The target was the Holliday junction resolvase RuvX from Chlamydiifrater.

Target sequence: MDESQRSFLCLDYGKKRVGVAVAMPPLYVVLPLGNIETKRSMEDTAKEVLSLVEARNITCVVIGNPLHLKGGDSLGSNEVALFRDVLEKVLGFSPILWDERLSSAEADRMLREKEMNRKQRAKQVDSVAASLILSSFLASNGYSVY

Starting minibinder sequence: SQFVEAMKAYIGEIENVLKQYEEDEEYDEDDLLSDLSLILFMMTPLVKAFKRYVEKEFLEENQ

The two are predicted to dock like this:
């Protein structure tokens, strides 16, 4: 697959909301796309992701793997893996679980801070967190934006 | 352009968190600083990527 056809969508899968970001050729600038509401069933959530995948011709889906914490507004890594399996069936291809600890030290610190957030508010920046996850994935996998 | 679209999205996020700070008493200064820090952290590499793009375009026009 040539690089001009690879497009990425990243998910920050949470209990109440899924943060969404994309990066598209030619620049792979990471664009936050807001949140989708986490549905009662993982399949319904996955169907909404499919709609985004189709609208943007996404060829690769990345899901942040929250190995820093379990609890709060974030789901544990087991729940994320279950969602990955459900999403794979809906998409017809396997999403990538990205270990958030593989980010730069500064990005890792910011992701830890988000996961440790003690307050129970709606987070207006979930898609920006998804953007940070995607940026780290791209840098580590040879799609450096700079 | 991809840069303008992304920049507008991050500006929109800044506007959202500032509005929440003004309207929601439970959203305090620590929340605002944390959210702003994350937004700004993402905007810096966006500017750097755009700088490289502009520099590449300039070199190609003068080659």
């Amino acid at each position: 697959m040539d690089e001009s056809q690879r497009s990425f969508l990243c998910l920050d899968y949470g209990k109440k909301r899924v943060g969404v970001a994309v990066a598209m050729p030619p620049l792979y600038v990471v664009l936050p796309l807001g949140n989708i509401e986490t549905k009662r069933s993982m399949e319904d959530t996955a169907k909404e992701v499919l709609s985004l995948v189709e609208a943007r011709n996404i060829t690769c889906v990345v899901i942040g793997n929250p190995l820093h914490l379990k609890g709060g507004d974030s789901l544990g890594s087991n729940e994320v893996a279950l969602f990955r399996d459900v999403l794979e069936k809906v998409l017809g291809f396997s999403p990538i679980l990205w270990d958030e600890r593989l980010s730069s030290a500064e990005a890792d610190r910011m992701l830890r801070e988000k996961e440790m957030n003690r307050k129970q508010r709606a987070k207006q920046v979930d898609s920006v967190a998804a953007s940070l996850i995607l940026s780290s994935f791209l840098a580590s996998n040879g799609y450096s934006v700079y | 352009s991809q840069f303008v679209e992304a920049m507008k999205a991050y500006i929109g996020e800044i506007e959202n968190v500032l509005k929440q700070y003004e309207e929601d008493e439970e959203y305090d200064e620590d929340d605002l600083l944390s959210d702003l820090s994350l937004i700004l952290f993402m905007m810096t590499p966006l500017v750097k990527a755009f700088k490289r793009y502009v520099e590449k375009e300039f070199l190609e026009e003068n080659q």

All structures and effects on binding described here were computed, not measured in a laboratory.

## Variant 1

The p.Tyr10Phe/p.Leu46Phe variant was predicted to bind worse than the starting design, which remained the running best. Binder Tyr10 had hydrogen-bonded to the backbone of target Val30 and rested against Pro32 and Val128, while binder Leu46 met target Val29. The variant could not be placed reliably on the target. The missing hydroxyl or the added bulk at position 46 could have been responsible.

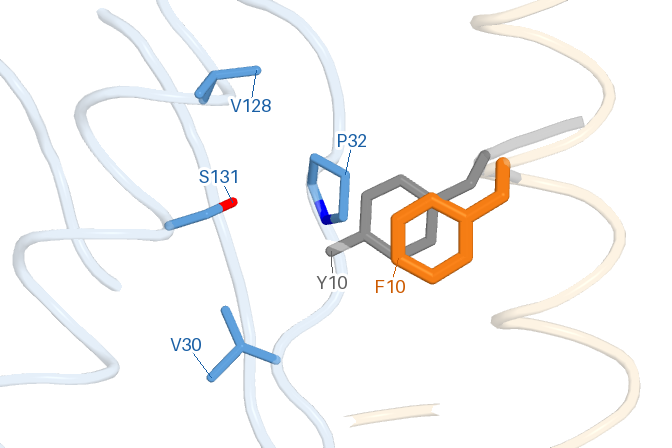
The p.Tyr10Phe site, with the old side chain in gray, the new one in orange, and target Val30, Pro32, Val128 and Ser131 in blue. The close-ups each come from a single predicted structure, whose polar contacts are dashed; the text counts only contacts that most of the models share.

## Variant 2

For p.Asp35Ser/p.Arg52Met, the predicted call was worse binding. Binder Asp35 had lain against target Val125, and binder Arg52 had touched target Tyr146 and hydrogen-bonded to the Val145 backbone. A methionine side chain cannot donate that bond, but the binding mode was uncertain, and neither mutation could be singled out.

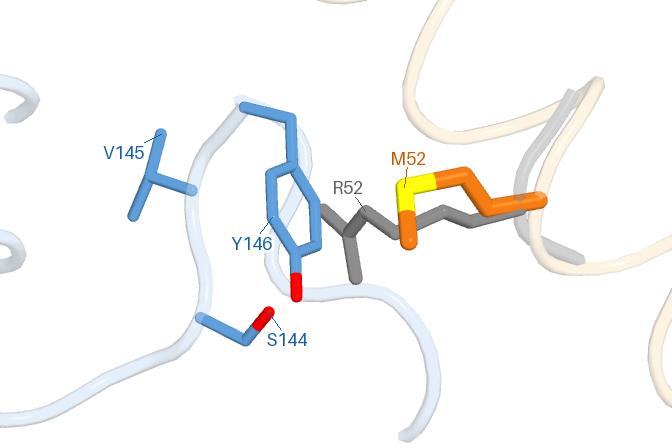
Binder p.Arg52Met beside target Ser144, Val145 and Tyr146.

## Variant 3

The binder bearing p.Asn16His/p.Leu38Ala was predicted to engage the target about as tightly as the running best, and was not kept. Binder Leu38 had nestled among target Met110, Val128, Ala129 and Leu132, a patch that alanine only grazed. Binder His16 lost the asparagine's faint touch on target Gln124. New contacts, including a salt bridge from binder Asp28 to target Arg121, may have offset the lost packing.

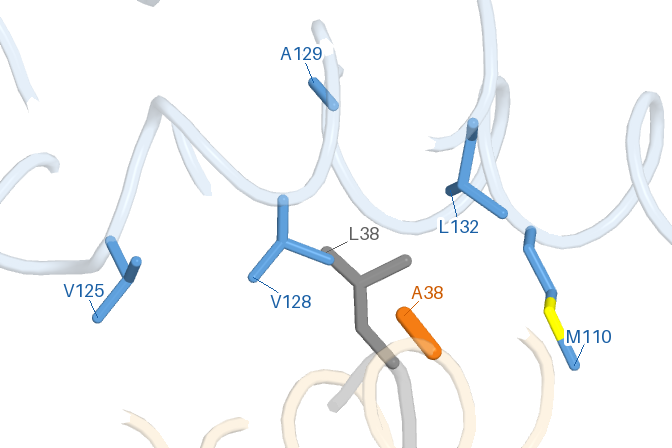
Binder p.Leu38Ala among target Met110, Val128, Ala129 and Leu132.

## Variant 4

The pair p.Tyr10Phe/p.Tyr53Trp was a predicted loss for binding. It removed the binder's Tyr10 hydroxyl and enlarged the ring that had leaned on target Leu27, and no dependable complex emerged. Both Phe10 variants had now fared worse, which suggested a role for the bond to target Val30 in the starting design, although neither tested it alone.

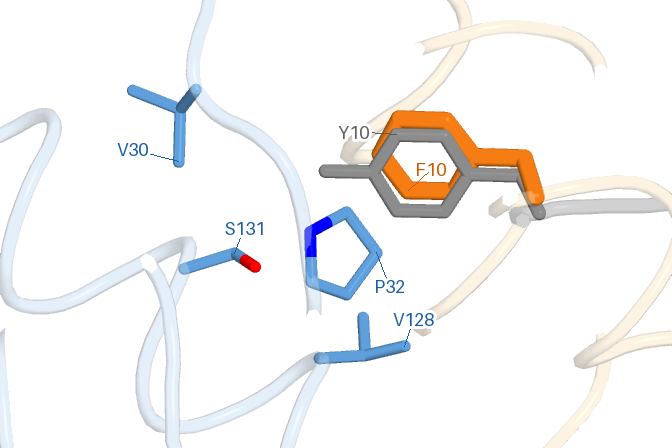
Binder p.Tyr10Phe near target Val30, Pro32 and Val128.

## Variant 5

Next came p.Leu38Val/p.Phe41Met, modelled as a looser binder than the running best. Binder Leu38 and Phe41, both on helix 2, had shared target Met110 and Leu132, with the ring also covering Glu106 and Ala107. The new contacts could not be established. Since alanine had been tolerated at position 38, losing the ring was the likelier cause.

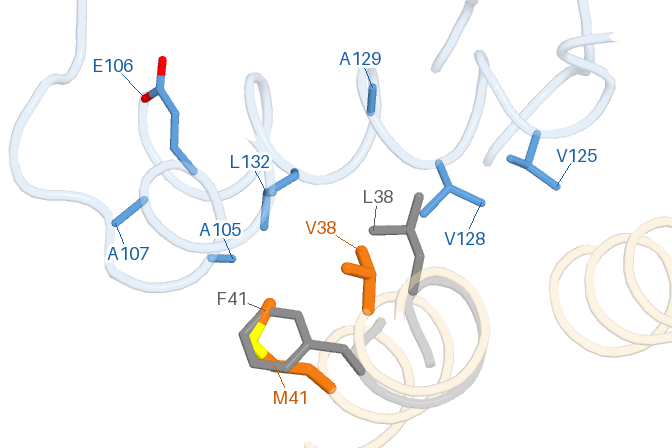
Binder p.Leu38Val/p.Phe41Met with target Glu106, Ala107, Val128 and Leu132.

## Variant 6

The p.Ala6Gln/p.Asp28Leu variant was expected to bind far worse. Binder Ala6 had sat against target Leu31, and Asp28, in the binder's loop, had formed a salt bridge with target Lys119. Glutamine may have crowded the first site, and leucine removed the charge at the second, but there was no trustworthy structure to check.

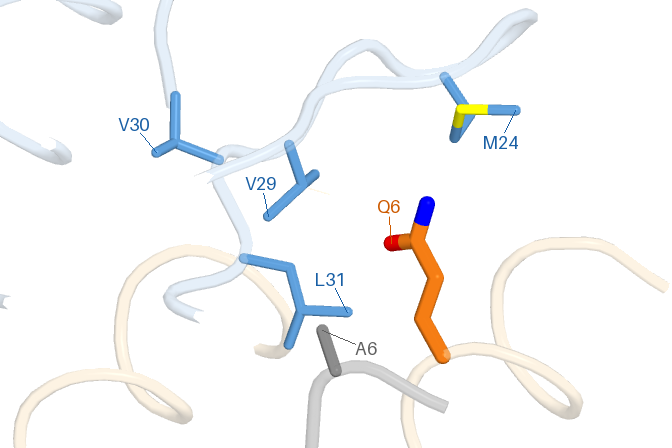
Binder p.Ala6Gln beside target Met24, Val29, Val30 and Leu31.

## Variant 7

For p.Gln2Leu/p.Glu5Met, the computed call was far worse binding. Binder Gln2 had hydrogen-bonded to the backbone of target Met24, Pro25 and Leu27, and binder Glu5 had paired with target Arg56. Nonpolar side chains can do neither job, so the start of helix 1 may have lost its anchor. The variant's position on the target was unresolved.

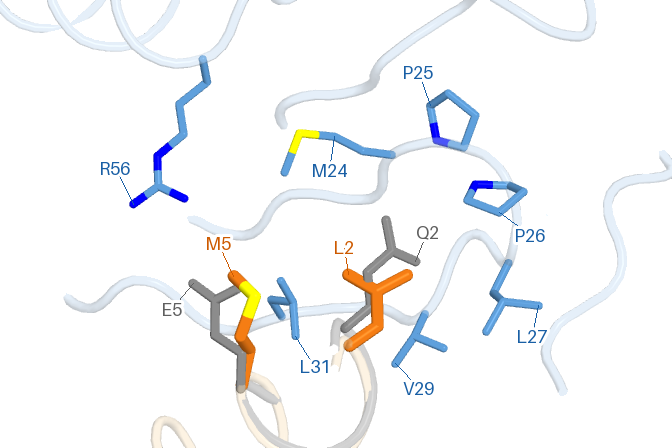
Binder p.Gln2Leu/p.Glu5Met with target Met24, Pro25, Leu27, Leu31 and Arg56.

## Variant 8

The binder bearing p.Glu13Ile was predicted to engage the target far more tightly, and became the running best. On helix 1, Glu13 had hydrogen-bonded to target Ser127 and touched Val128. Isoleucine gave up the bond and packed against target Pro32, Gln124 and Val128. A branched hydrocarbon probably suited this largely nonpolar spot better than a carboxylate, which is costly to shield from water.

Elsewhere, binder Gln2 gained bonds to the backbone of target Tyr28 and Val29, as did binder Asp35 to that of target Ala122. Binder Glu5 lost its bridge to target Arg56, and binder Tyr10 its bond to target Val30, so neither appeared indispensable.

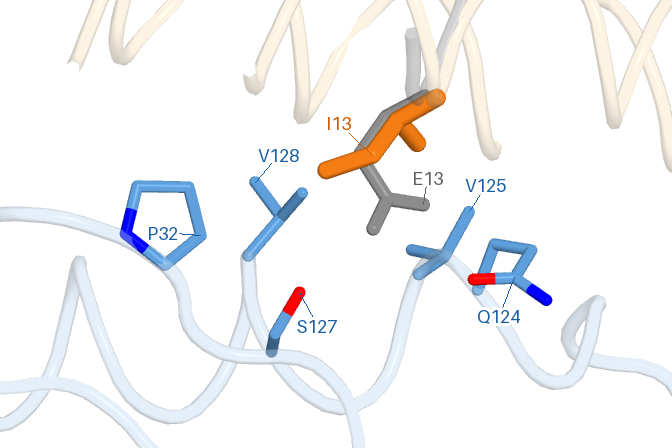
Binder p.Glu13Ile among target Pro32, Gln124, Ser127 and Val128.

## Variant 9

Adding p.Ala6Trp/p.Asn16Asp to the Ile13 design was a large predicted loss for binding. Binder Ala6 had only brushed target Val29, Val30 and Leu31, whereas tryptophan pressed on Val29 and Leu31. Binder position 16 stayed against target Gln124. However, binder Gln2 lost its bonds to target Met24, Pro25 and Tyr28, suggesting that the bulky ring had dislodged it.

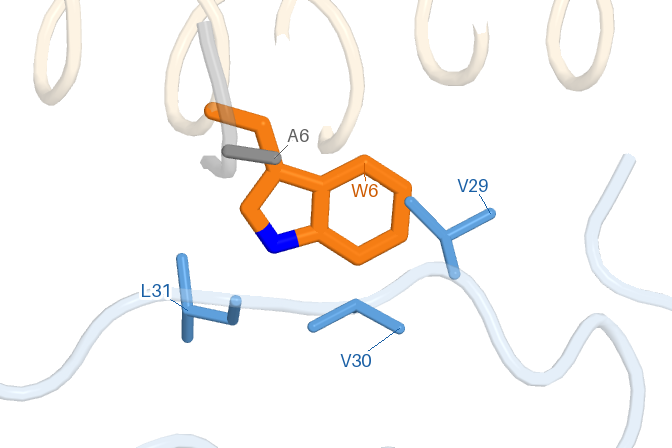
Binder p.Ala6Trp beside target Val29, Val30 and Leu31.

## Variant 10

Evaluation of p.Ala9Gly/p.Leu38His predicted a far looser binder than the running best. Binder Ala9 had touched target Pro32, and binder Leu38 had met target Met110, Lys114, Val128 and Ala129. No convincing arrangement was found for the variant. Glycine may have destabilized helix 1, and polar histidine may have suited the mostly hydrophobic patch poorly.

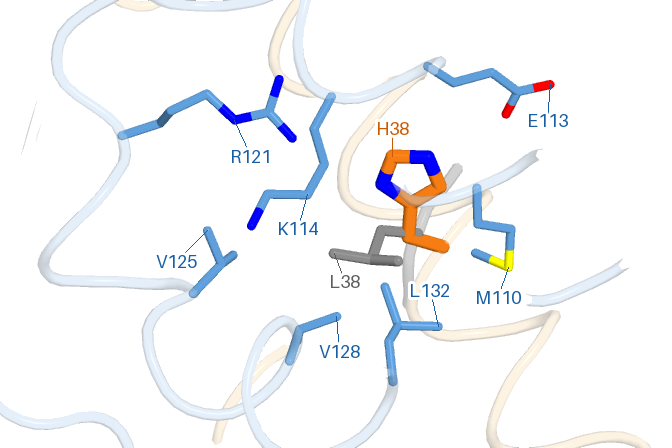
Binder p.Leu38His near target Met110, Lys114, Val128 and Leu132.

## Variant 11

The p.Ile13Glu/p.Phe41Tyr variant was predicted to bind far worse. Binder Glu13 recovered its bond to target Ser127 but lost contact with Pro32. Binder Tyr41 kept the ring on target Glu106, Met110 and Leu132, though not Ala107. The reversion probably dominated, given how much Ile13 had helped alone.

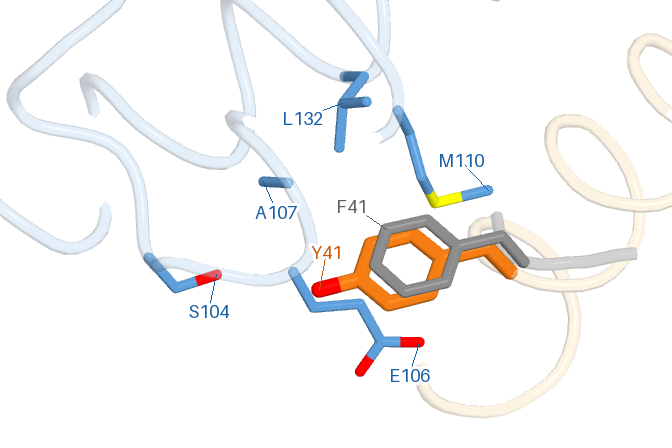
Binder p.Phe41Tyr with target Glu106, Ala107, Met110 and Leu132.

## Variant 12

For p.Ala6Asn, the predicted call was worse binding. Asparagine made firmer contact with target Leu31, and binder Glu26 and Asp31 gained hydrogen bonds to target Gln120. Yet binder Gln2 lost the same bonds as it had with Trp6. This single mutation strengthened the inference that a larger residue at position 6 disturbed the Gln2 anchor.

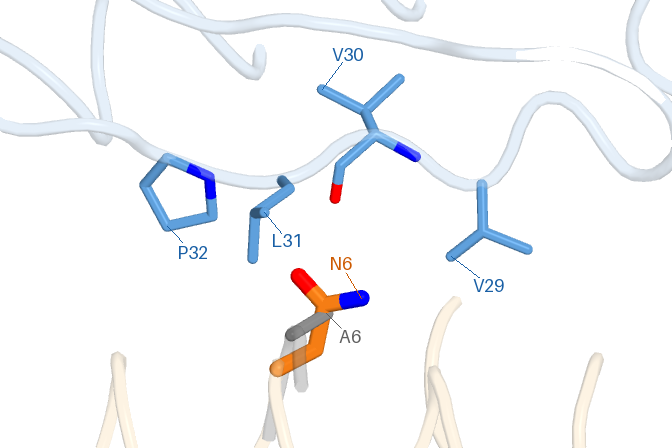
Binder p.Ala6Asn beside target Val29, Val30, Leu31 and Pro32.

## Variant 13

The binder bearing p.Asn16Ala/p.Phe41Tyr was modelled as engaging the target more tightly than the running best, and both mutations were carried forward. Neither position changed partners: Ala16 met target Gln124, and Tyr41 covered target Glu106, Ala107, Met110 and Leu132. Local contacts therefore did not explain the gain. It may have arisen around the binder's loop, where Asp28 formed a salt bridge with target Lys119 and the backbone of binder Glu26 bonded to target Gln120.

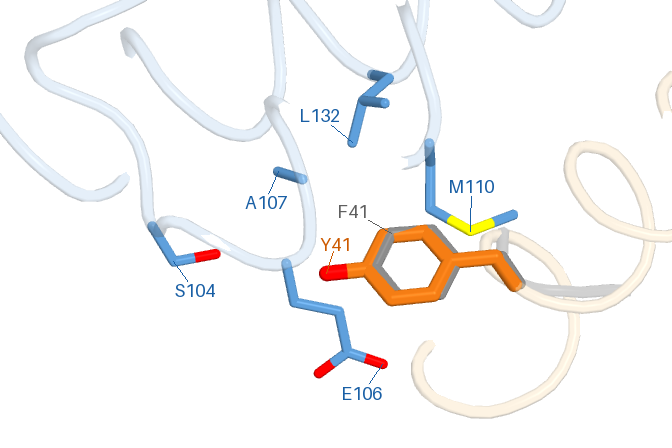
Binder p.Phe41Tyr near target Ser104, Glu106, Ala107, Met110 and Leu132.

## Variant 14

The pair p.Pro45Lys/p.Ala49Ser was a predicted gain for binding and gave the new running best. Binder Pro45 had made no consistent contact, and lysine only skimmed target Ser135. Binder Ser49 retained alanine's contact with target Tyr146 but not Val145. These contacts explained little. Replacing a proline, which interrupts helical hydrogen bonding, may have steadied helix 2, but that mutation was not tested alone.

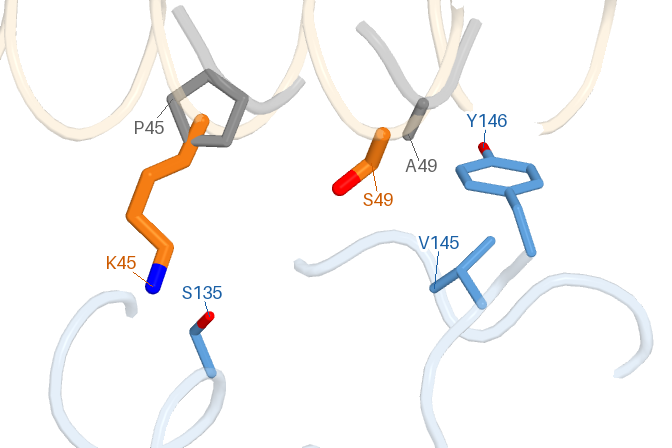
Binder p.Pro45Lys/p.Ala49Ser with target Ser135, Val145 and Tyr146.

## Variant 15

Next was p.Asp35Glu, computed to be a looser binder than the running best. Glutamate kept aspartate's contacts with target Arg121, Ala122 and Val125 but lost the salt bridge to Arg118. The binder loop's bonds to target Lys119 and Gln120 also disappeared. With charge unchanged, the extra length probably upset the fit.

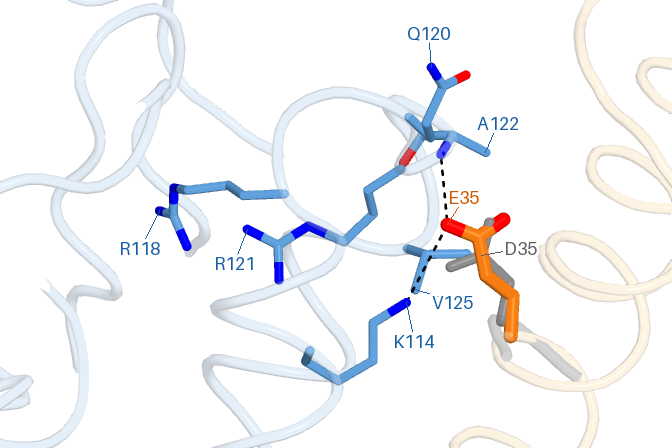
Binder p.Asp35Glu among target Arg118, Arg121, Ala122 and Val125.

## Variant 16

The p.Ile13Thr/p.Asp28Glu variant was expected to bind worse. The smaller, more polar threonine still met target Gln124 and Val128 but no longer reached Pro32 or Val125. Binder Glu28 did not maintain aspartate's bridge to target Lys119, and binder Gln2 lost bonds to target Pro25 and Val29. Either mutation could have accounted for the decline.

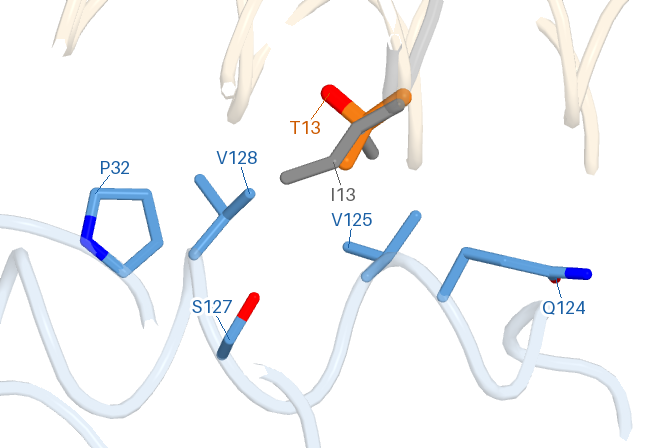
Binder p.Ile13Thr near target Pro32, Gln124, Val125 and Val128.

## Variant 17

For p.Ser37Tyr/p.Lys56Tyr, the predicted call was no real difference in binding, and the running best stood. Glancing contacts became fuller ones, with binder Tyr37 on target Met110 and Leu111 and binder Tyr56 on target Tyr146. Meanwhile, binder Ile13 lost target Val125 and binder Tyr41 lost target Glu106, perhaps cancelling any benefit.

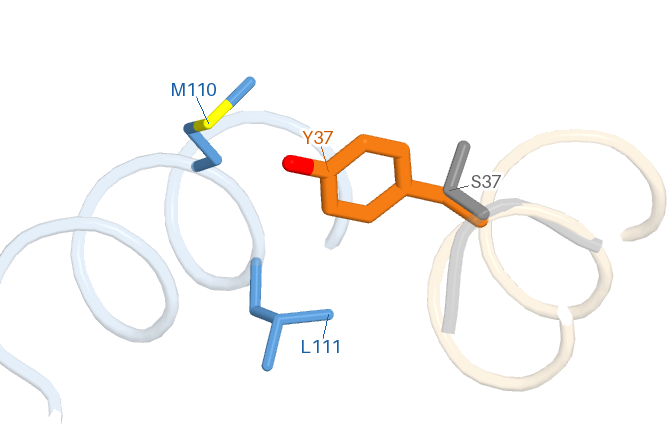
Binder p.Ser37Tyr beside target Met110 and Leu111.

## Variant 18

The binder bearing p.Val17Phe/p.Asp24Ser was predicted to engage the target far less tightly than the running best. Phenylalanine lay against target Ala122, Gln124 and Val125, a surface that valine had scarcely reached, while serine lost a faint contact with target Gln120. Binder Ile13 parted from target Val125, and the loop's bonds to target Lys119 and Gln120 broke. The large ring may have wedged this region apart.

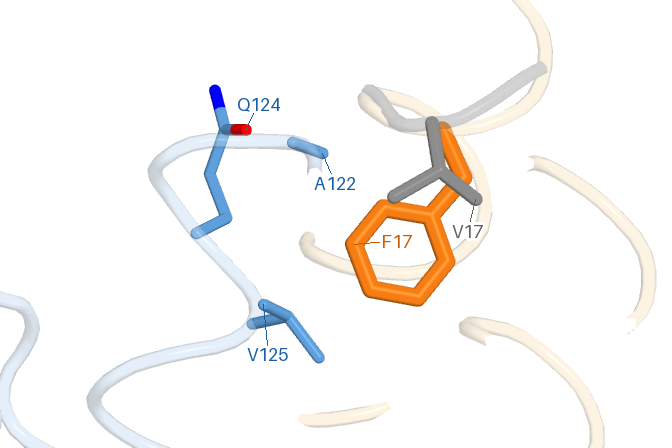
Binder p.Val17Phe with target Ala122, Gln124 and Val125.

## Variant 19

The pair p.Tyr10Arg/p.Asp31Glu was a large predicted loss for binding. Binder Arg10 kept target Pro32 and bonded to the Val30 backbone, but lost tyrosine's packing on Val128. Binder Glu31 exchanged aspartate's bonds to the backbone of target Lys119 and Gln120 for a salt bridge with Lys114. The new polar contacts apparently did not make up for what was lost.

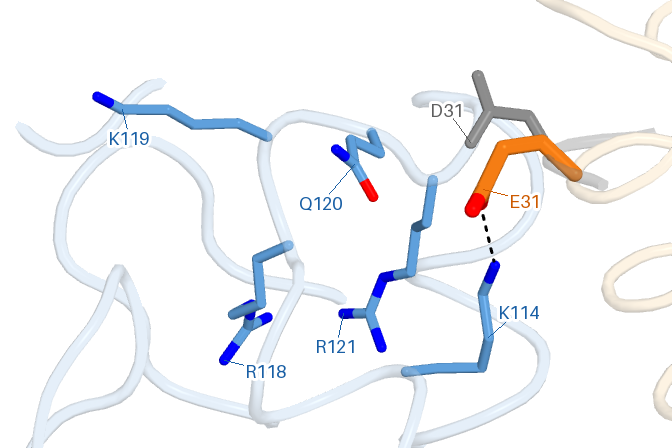
Binder p.Asp31Glu near target Lys114, Lys119 and Gln120.

## The overall best

Variant 14 was the overall best. It carried p.Glu13Ile/p.Asn16Ala/p.Phe41Tyr/p.Pro45Lys/p.Ala49Ser and was predicted to bind far better than the starting design, with a confidently modelled interface.

Final sequence: SQFVEAMKAYIGIIEAVLKQYEEDEEYDEDDLLSDLSLILYMMTKLVKSFKRYVEKEFLEENQ

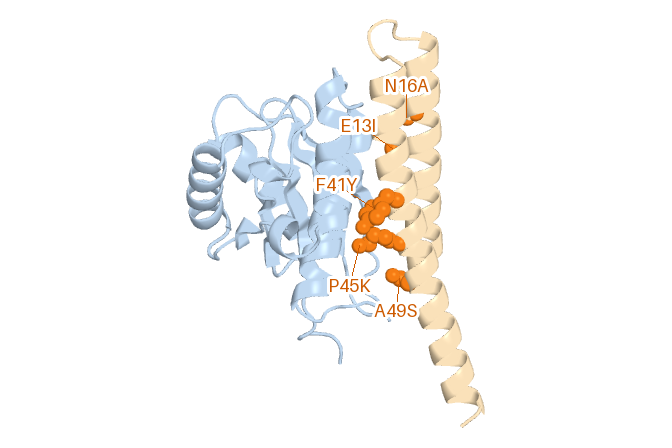
The whole final complex, with the target in pale blue, the binder in pale orange and side chains that differ from the start as orange spheres.

## What the predictions favored

The clearest preference was for a branched hydrophobic residue at binder position 13, where isoleucine spanned target Pro32 and the helix bearing Val128. Binder Tyr10, Leu38, Ile39 and Met42 also gathered around target Val128, although alanine was tolerated at 38 in one pair. An aromatic ring at binder position 41 covered target Met110 and Leu132. Binder Ala16 with Tyr41, and Lys45 with Ser49, were favored as pairs.

Polar anchors flanked this core. Binder Gln2 held the backbone of the target loop from Met24 to Val29. The binder's short acidic residues Asp28, Asp31 and Asp35 matched the basic target loop from Arg118 to Ala122, and every variant lengthening one of them to glutamate fared worse.

The predictions also argued against residues larger than alanine at binder position 6 and against glutamate at 13. On evidence from paired mutations only, they disfavored replacing Gln2 or Tyr10, or placing a bulky ring at 17. Added contacts often brought no predicted benefit when they disturbed the core or either anchor.